# Mutating a nanobody against an esterase

The target is an esterase: MKVVLLPGNGYHDDINKYYWFPYLIEKLTHLGLEVIAKNMPDWYLARRKYWEPFIIDTLKADKNSILVGHSSGAAATMRVLEKIKVFGAILVAGHYTDLGYREDKLSGYFDEPWKWSTIKKNTKWIAQFASKDDPFIPIEHSRFINNKLNTEYFEFENEQHFGYPNPKKEFPEIIELIKKKIKNNSSIFIFF

The starting nanobody, numbered sequentially rather than by an antibody scheme: QVQLQESGGGLVQPGGSLRLSCAASGFTFDNTLESWVRQAPGEGREWVSYITNKHGITYYADSVKGRFTIARDNVKNTLYLLMDSLKSDDTAVYYCARQNLEYRSGYYRDGFRVWGQGTQVTVSS

Here is the predicted structure of the unmutated complex.
């Protein structure tokens, strides 16, 4: 079982320093999971034509993978799920339209309709983390994604963009969620 | 180039009220994050509140929630912080900041943010 961490657009530093990614790497590695956190190509725009093949062909996302996508990484996660099966997905501060942002208009993620039923079918579970005070993502985007995908949905009051403008270095709720999901996989007869 | 000027600080007794203003000169972006950030002596910066002009999203730090109100006047291009029920812990230099959200990517967050010079708020008896 491997966990693939996907950042937001515009991050050109070492992904192993991205917000709460160091925390996830440490805790998930301690649980015996393989954690994939690689610097992404096309970091500024996070364009679909570069990120989708990189996630699938280079990072080797597959049916034994959990994808954790933050912001643009959540959009990339949903587009990858239109194409391949994974074990689970975690969407953090995701959105389903470009919201008028220039980078998102250029990214390609929002240029065609979402295949919601395909996304839902291609993963055993989806969880979603959203905050009402996110300065970039109106909460109705997260609620709409929840309605389309029936996510295990966590809505916060004061988590902002989950690390911006106030830094977020820890994310224990993701650790507890993953622990629960890997235990339930050991009880495969209850998974329909 | 946008320049920000704070005003409305001063000395006030506990339980008092102040209104801070942040006047902007220069052009207005279609989508901005406008913030009040404070720094007490010997402390780090604390984000007090923000508002977005496009979607009206607001944030308040727990320390000020229910006592402070952020507001924007688009005609005057001015950001306000209405401060009620002031406590000694509110003593700080208050800065306004403005960020263009058309560039929401994180690669250069502080480089897309403009800061004012600050206004002193002192709460003492």
């Amino acid at each position: 079982m491997k966990v693939v961490l996907l950042p937001g657009n515009g991050y050109h530093d070492d992904i192993n320093k991205y917000y709460w990614f160091p925390y996830l790497i440490e805790k998930l590695t301690h649980l015996g999971l393989e954690v994939i956190a690689k610097n992404m190509p096309d970091w500024y725009l996070a364009r679909r034509k570069y990120w989708e093949p990189f996630i699938i062909d280079t990072l080797k996302a597959d049916k034994n993978s959990i994808l954790v996508g933050h912001s643009s990484g959540a959009a990339a996660t949903m587009r990858v799920l239109e194409k391949i099966k994974v074990f689970g997905a975690i969407l953090v501060a995701g959105h389903y339209t470009d919201l008028g942002y220039r980078e998102d208009k250029l990214s390609g993620y929002f240029d065609e309709p979402w295949k919601w039923s395909t996304i839902k079918k291609n993963t055993k579970w989806i969880a979603q983390f959203a905050s009402k005070d996110d300065p970039f993502i109106p909460i109705e985007h997260s609620r709409f994604i929840n309605n389309k995908l029936n996510t295990e949905y966590f809505e916060f009051e004061n988590e902002q963009h989950f690390g911006y403008p106030n830094p977020k270095k820890e994310f224990p709720e993701i650790i507890e969620l993953i622990k629960k999901k890997i235990k339930n996989n050991s009880s495969i007869f209850i998974f329909f | 180039q946008v320049q920000l000027q704070e005003s409305g600080g001063g000395l006030v007794q506990p339980g008092g009220s102040l209104r801070l203003s942040c006047a902007a000169s220069g052009f207005t972006f279609d989508n901005t994050l406008e913030s009040w950030v404070r720094q007490a002596p010997g402390e780090g910066r604390e984000w007090v509140s923000y508002i977005t002009n496009k979607h009206g999203i607001t944030y308040y730090a727990d320390s000020v929630k229910g006592r402070f109100t952020i507001a924007r006047d688009n005609v005057k291009n001015t950001l306000y912080l209405l401060m009620d029920s002031l406590k000694s812990d509110d003593t700080a230099v208050y800065y306004c900041a403005r960020q263009n959200l058309e560039y929401r990517s994180g690669y250069y967050r502080d480089g897309f943010r403009v800061w004012g010079q600050g206004t002193q708020v002192t709460v003492s008896s």

All structures and binding outcomes here come from computation, and none has been measured.

## Step 1: Y50K

When Y50K is modeled, the complex is less stable than with the starting design. Binder Y50, in CDR2, hydrogen-bonds to the backbone of target D133 and rests against target P135, Q160 and P165. With lysine there is no reliable pose to inspect, but a flexible, charged chain is probably a poor substitute for a ring beside two prolines. The starting design remains the running best.

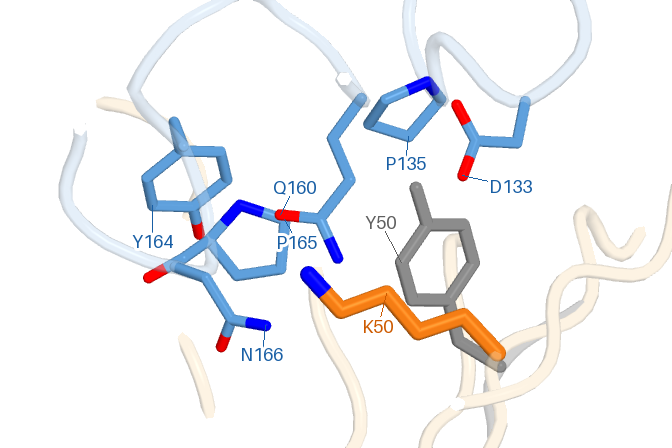
Y50K overlaid on the earlier pose, with the old side chain gray, the new one orange, and target residues including D133, P135 and P165 blue. Only one of the repeated predictions is pictured each time, with dashes for its possible hydrogen bonds; a bond that most other predictions lack is treated as absent in the text.

## Step 2: Y50F

Against the target, the Y50F form is predicted to perform worse than the running best. Phenylalanine keeps the ring and removes only the hydroxyl, yet the binder can no longer be placed with confidence. This suggests that the hydrogen bond to the target D133 backbone matters in its own right. Y50 stays.

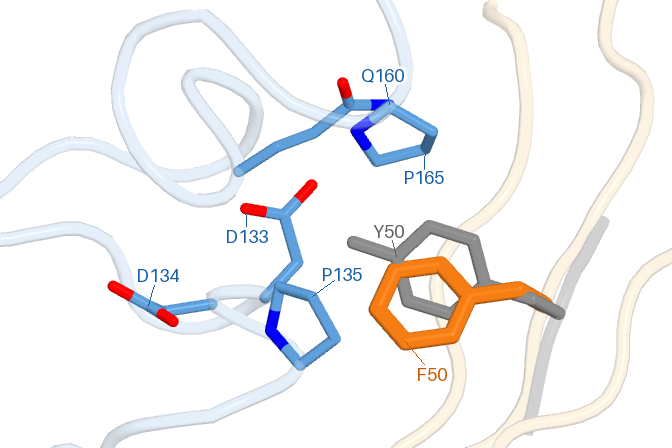
Y50F overlaid on the earlier pose, beside target D133, P135 and P165.

## Step 3: L101H

Compared with the running best, L101H produces looser predicted binding. Binder L101, in CDR3, makes a hydrophobic contact with target F136. The variant's pose is uncertain, but a polar imidazole would plausibly cost more to bury against that phenyl ring. The leucine is retained.

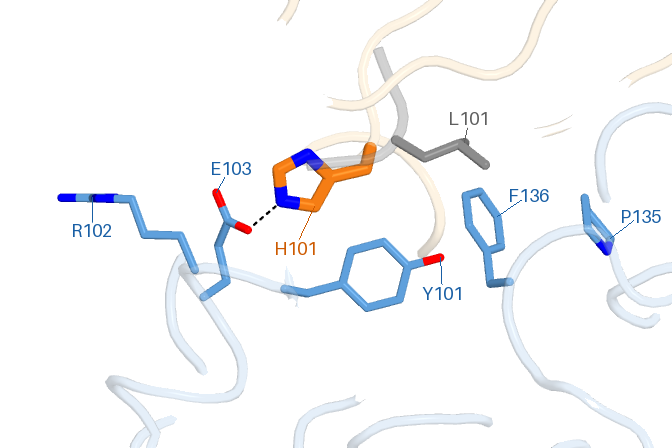
L101H in the binder, near target Y101, P135 and F136.

## Step 4: H55F

After H55F, the binder is expected to gain affinity over the running best. In CDR2, H55 touches target P138, whereas phenylalanine reaches both P138 and target L99. Those side chains are nonpolar, so a larger, more hydrophobic ring is a reasonable match.

The rest of the interface adjusts too. Binder K54 gains a hydrogen bond to the target L99 backbone and binder K65 gains one to target N158, while binder L33 and R109 lose their packing against target P135 and Y164, respectively. The benefit may therefore be only partly local. H55F is carried forward.

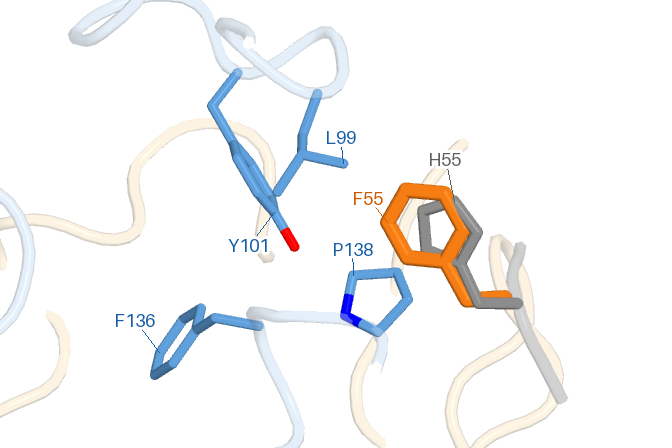
H55F with target L99, Y101, F136 and P138.

## Step 5: Y59L

Modeling Y59L on the new running best strongly destabilizes the complex. Binder Y59, in CDR2, lies against target D133 and Q160 and hydrogen-bonds to target N166. Leucine yields no trustworthy pose. It is shorter and its side chain cannot hydrogen-bond, which probably suits this polar patch badly, and the mutation is dropped.

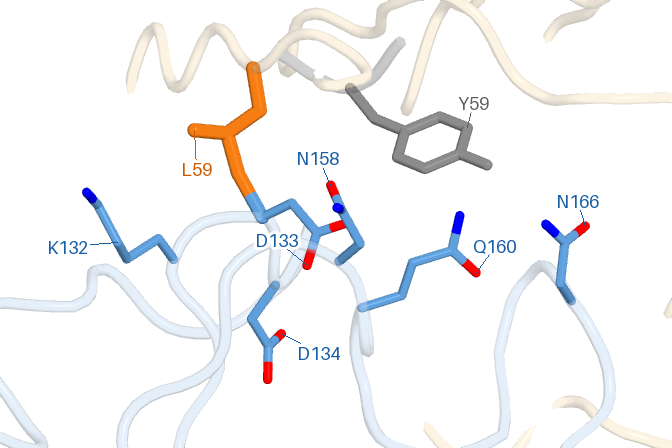
Y59L among target D133, N158, Q160 and N166.

## Step 6: Y59K

The Y59K form is predicted to perform far worse than the running best. Lysine can donate hydrogen bonds and might in principle pair with target D133, but no well-defined complex emerges. Polarity alone seems insufficient: tyrosine offers a flat surface to target D133 and Q160 while presenting a rigidly held hydroxyl. Y59 stays.

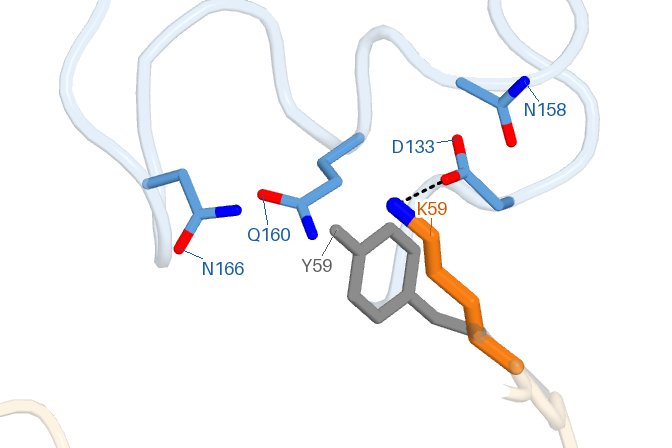
Y59K with target D133, N158, Q160 and N166.

## Step 7: K54S

K54S produces much looser computed binding than the running best. This CDR2 lysine has been hydrogen-bonded to the target L99 backbone since H55F came in. Serine may be too short to keep the loop engaged there, although its pose is too uncertain to confirm that. K54 is kept.

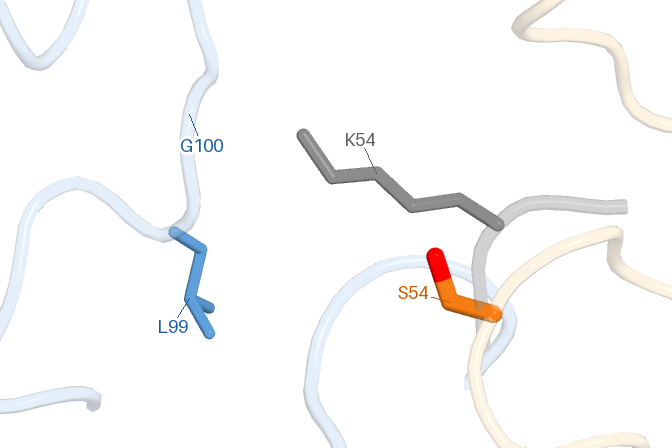
K54S overlaid on the earlier pose, next to target L99 and G100.

## Step 8: Y108G

After Y108G, predicted affinity is about level with the running best. Binder Y108, in CDR3, leans on target Y19, while glycine makes no persistent contact. Removing a whole ring at so little cost suggests that this packing contributes little, or that added loop freedom offsets its loss. The running best keeps its tyrosine.

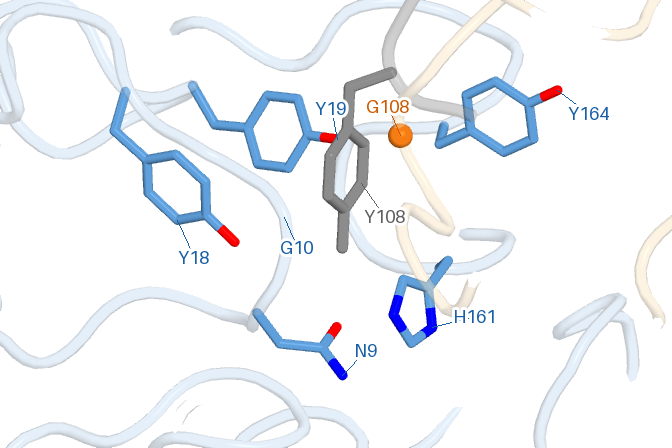
Y108G near target Y18, Y19 and Y164.

## Step 9: Y50V

When Y50V is modeled, the complex is greatly destabilized. In the running best, binder Y50 still bonds to the target D133 backbone and contacts target P135 and P165. Valine gives no dependable pose, presumably because it has neither the hydroxyl nor the reach for those interactions. It is not kept.

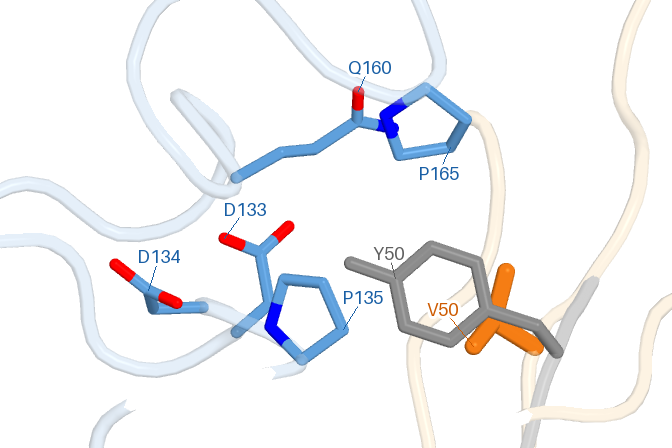
Y50V overlaid on the earlier pose, with target D133, P135 and P165.

## Step 10: L33D/Y50W/Y108F

The L33D/Y50W/Y108F form is computed to perform far worse than the running best. Beforehand, binder L33 in CDR1 only grazes target P135 and Y164, Y50 holds the target D133 backbone, and Y108 rests on target Y19. Afterward, the binder's placement is unresolved.

Aspartate brings a charge near a largely nonpolar surface, tryptophan replaces the position 50 hydroxyl with a bulkier ring system, and phenylalanine removes the hydroxyl at 108. The earlier steps make Y50W a natural suspect, but the effects cannot be separated. None of the three is carried forward.

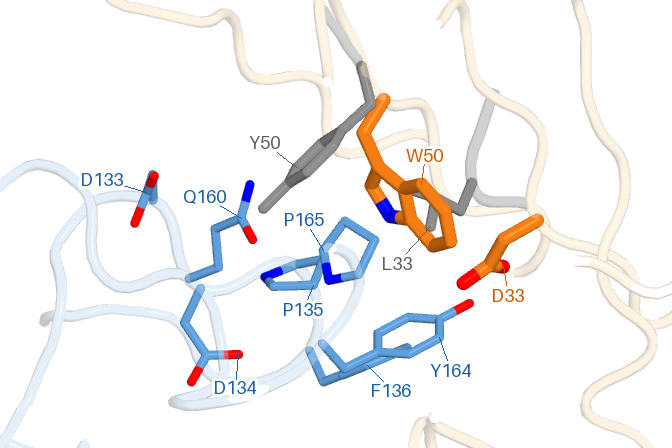
Y50W and L33D near target D133, P135, Y164 and P165.

## Step 11: Y108H

Y108H produces tighter predicted binding than the running best. The residue changes partners: tyrosine lies against target Y19, whereas histidine both packs against target Y44 and hydrogen-bonds to it. A compact ring with polar nitrogens can do both jobs. Since glycine is roughly neutral here, the gain more likely comes from what histidine adds than from removing tyrosine. Y108H joins H55F in the running best.

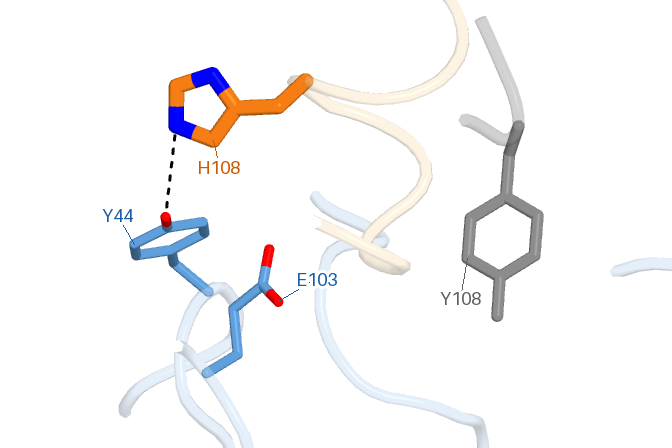
Y108H with the old binder overlaid on the new pose, beside target Y44 and E103.

## Step 12: T58A

After T58A, the binder shows a large predicted loss of affinity relative to the running best. Threonine and alanine alike only brush target D133 from this CDR2 position, so the local contacts do not explain it. Over in CDR3, binder R104 loses a hydrogen bond to target S72 and a backbone hydrogen bond to target E103. The β-branched threonine may help support the binder's shape, but that is conjecture. T58 stays.

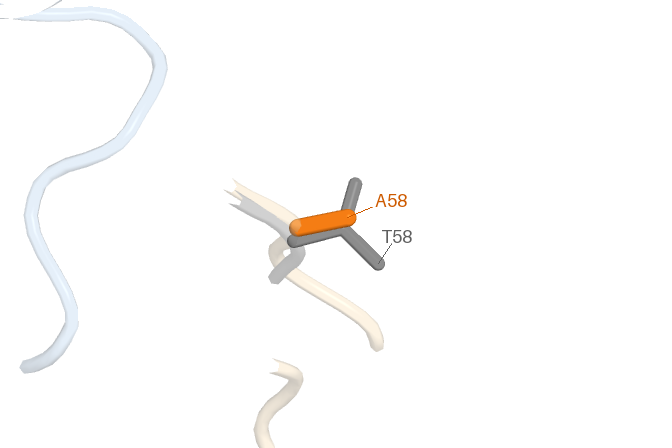
T58A, with no target residue close enough to be drawn.

## Step 13: T52N

With T52N, the modeled complex is stabilized. Binder T52, in CDR2, simply sits against target P135, while asparagine hydrogen-bonds to that proline's backbone. Its amide reaches farther than the threonine hydroxyl and is a good donor for a carbonyl, which probably helps.

Elsewhere, binder Y59 gains a hydrogen bond to target Q160 and binder L101 meets target Y101, while binder I57 comes off P135. The running best now carries T52N/H55F/Y108H.

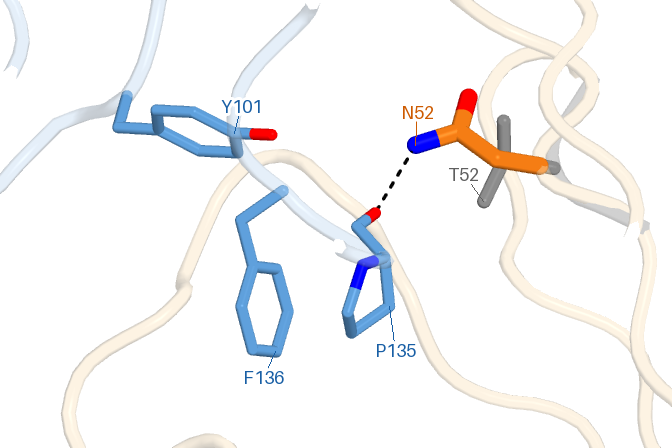
T52N with target Y101, P135 and F136.

## Step 14: Y59L

In this new background, the Y59L form is predicted to perform far worse than the running best. Binder Y59 now hydrogen-bonds to both target Q160 and N166, besides packing against target D133 and Q160. A leucine side chain can supply neither bond, and again no reliable pose results. The improvements elsewhere apparently have not made the tyrosine dispensable, and it stays.

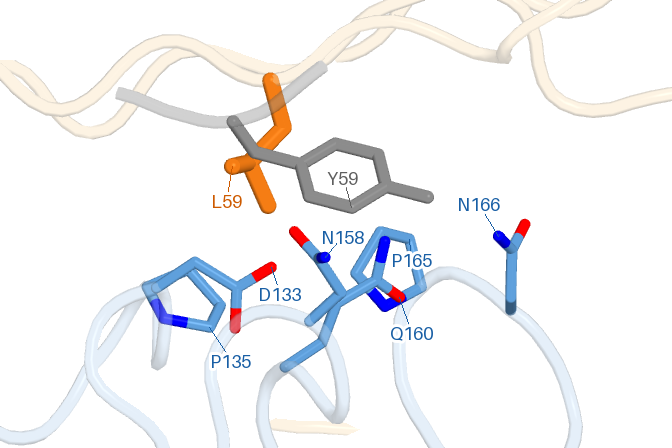
Y59L near target D133, Q160, P165 and N166.

## Step 15: F55H

The reversion F55H produces much looser modeled binding than the running best. Binder F55 contacts target L99, Y101 and P138. Histidine keeps the first two and adds a hydrogen bond to the L99 backbone, but lets go of P138. Binder N52 also gains a hydrogen bond to target Y101, binder K54 and I57 pick up target G100 and P138, respectively, and binder S105 loses a backbone hydrogen bond to target E103.

New contacts, then, do not guarantee a better design. Together with step 4, this suggests that covering the patch with a nonpolar ring is worth more than the added hydrogen bonds. F55 is retained.

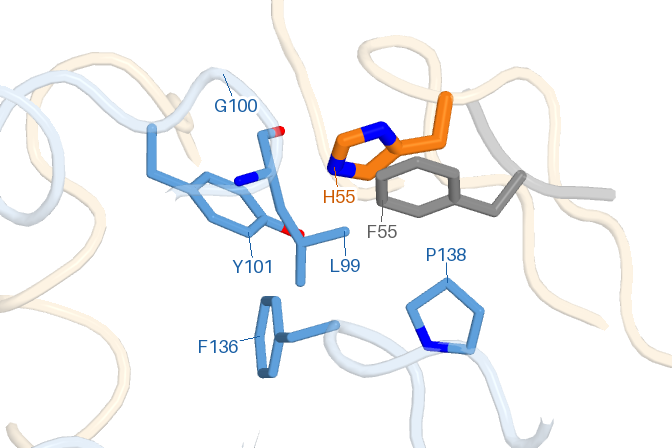
F55H beside target L99, G100, Y101 and P138.

## Step 16: F29Y/Q99L/N100D

After F29Y/Q99L/N100D, the binder is expected to gain affinity over the running best. Position 29 in CDR1 and position 100 in CDR3 make no lasting target contact before or after. Binder Q99, in CDR3, trades its hydrogen bond to target Y164 for leucine packing against target F136.

Binder N52 gains a hydrogen bond to target Y101, and binder K54 and I57 settle against target G100 and P138, respectively. Meanwhile, binder Y59 loses its hydrogen bond to target Q160, and binder R104 loses those to target S71 and H95. Better burial of F136 is a plausible explanation, but Q99L is not tested alone, and the other two mutations could act through loop conformation. All three are carried forward.

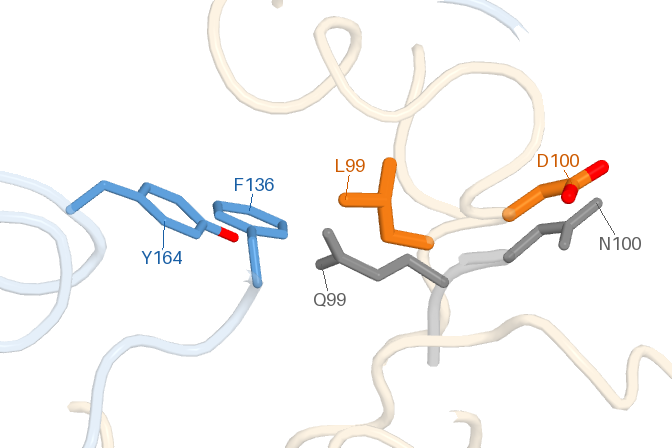
Q99L and N100D with target F136 and Y164.

## The F29Y/T52N/H55F/Q99L/N100D/Y108H design

The best design overall carries these six mutations. It is predicted to bind far better than the starting nanobody, and its interface is modeled with confidence.

Its sequence is: QVQLQESGGGLVQPGGSLRLSCAASGFTYDNTLESWVRQAPGEGREWVSYINNKFGITYYADSVKGRFTIARDNVKNTLYLLMDSLKSDDTAVYYCARLDLEYRSGYHRDGFRVWGQGTQVTVSS

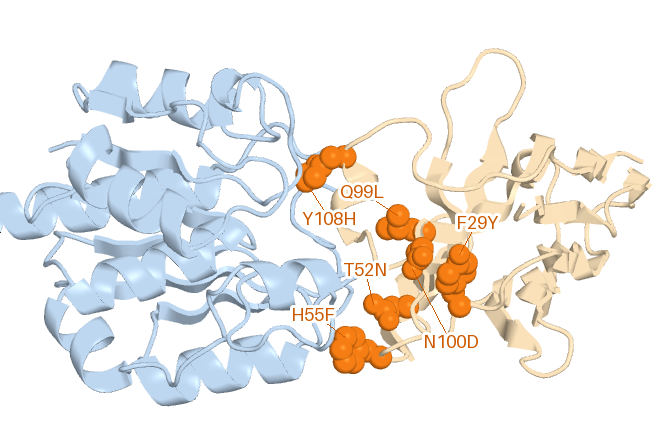
The whole final complex, with the target pale blue, the binder pale orange and the side chains that differ from the start as orange spheres.

## What this target wants from a binder

The predictions favor tyrosine at binder positions 50 and 59, where it combines ring packing with a hydrogen bond. Y50 lies against target P135 and P165 and bonds to the D133 backbone, while Y59 lies against target Q160 and bonds to N166. Every replacement tried at either site does worse, even phenylalanine at 50.

In the rest of CDR2, they favor a nonpolar ring at 55 over target L99, Y101 and P138, and an amide at 52 that reaches target Y101 and the P135 backbone. They also prefer lysine to serine at 54, beside target G100, and threonine to alanine at 58, although that residue hardly meets the target.

In CDR3, the favored design covers target F136 with leucines at 99 and 101, though the case for 99 rests on a combined mutation. It also retains a salt bridge from binder R104 to target D104 and a hydrogen bond from binder R113 to target Y164, neither tested directly. Histidine is preferred at 108, but its partner is less certain: it first engages target Y44, and in the final model it bonds to the target N9 backbone and rests on G10 and Y11.

The predictions argue against putting histidine on the hydrophobic contacts at binder positions 55 and 101, exchanging the tyrosines at 50 and 59 for aliphatic or charged residues, and assuming that a side chain with little target contact can safely be trimmed.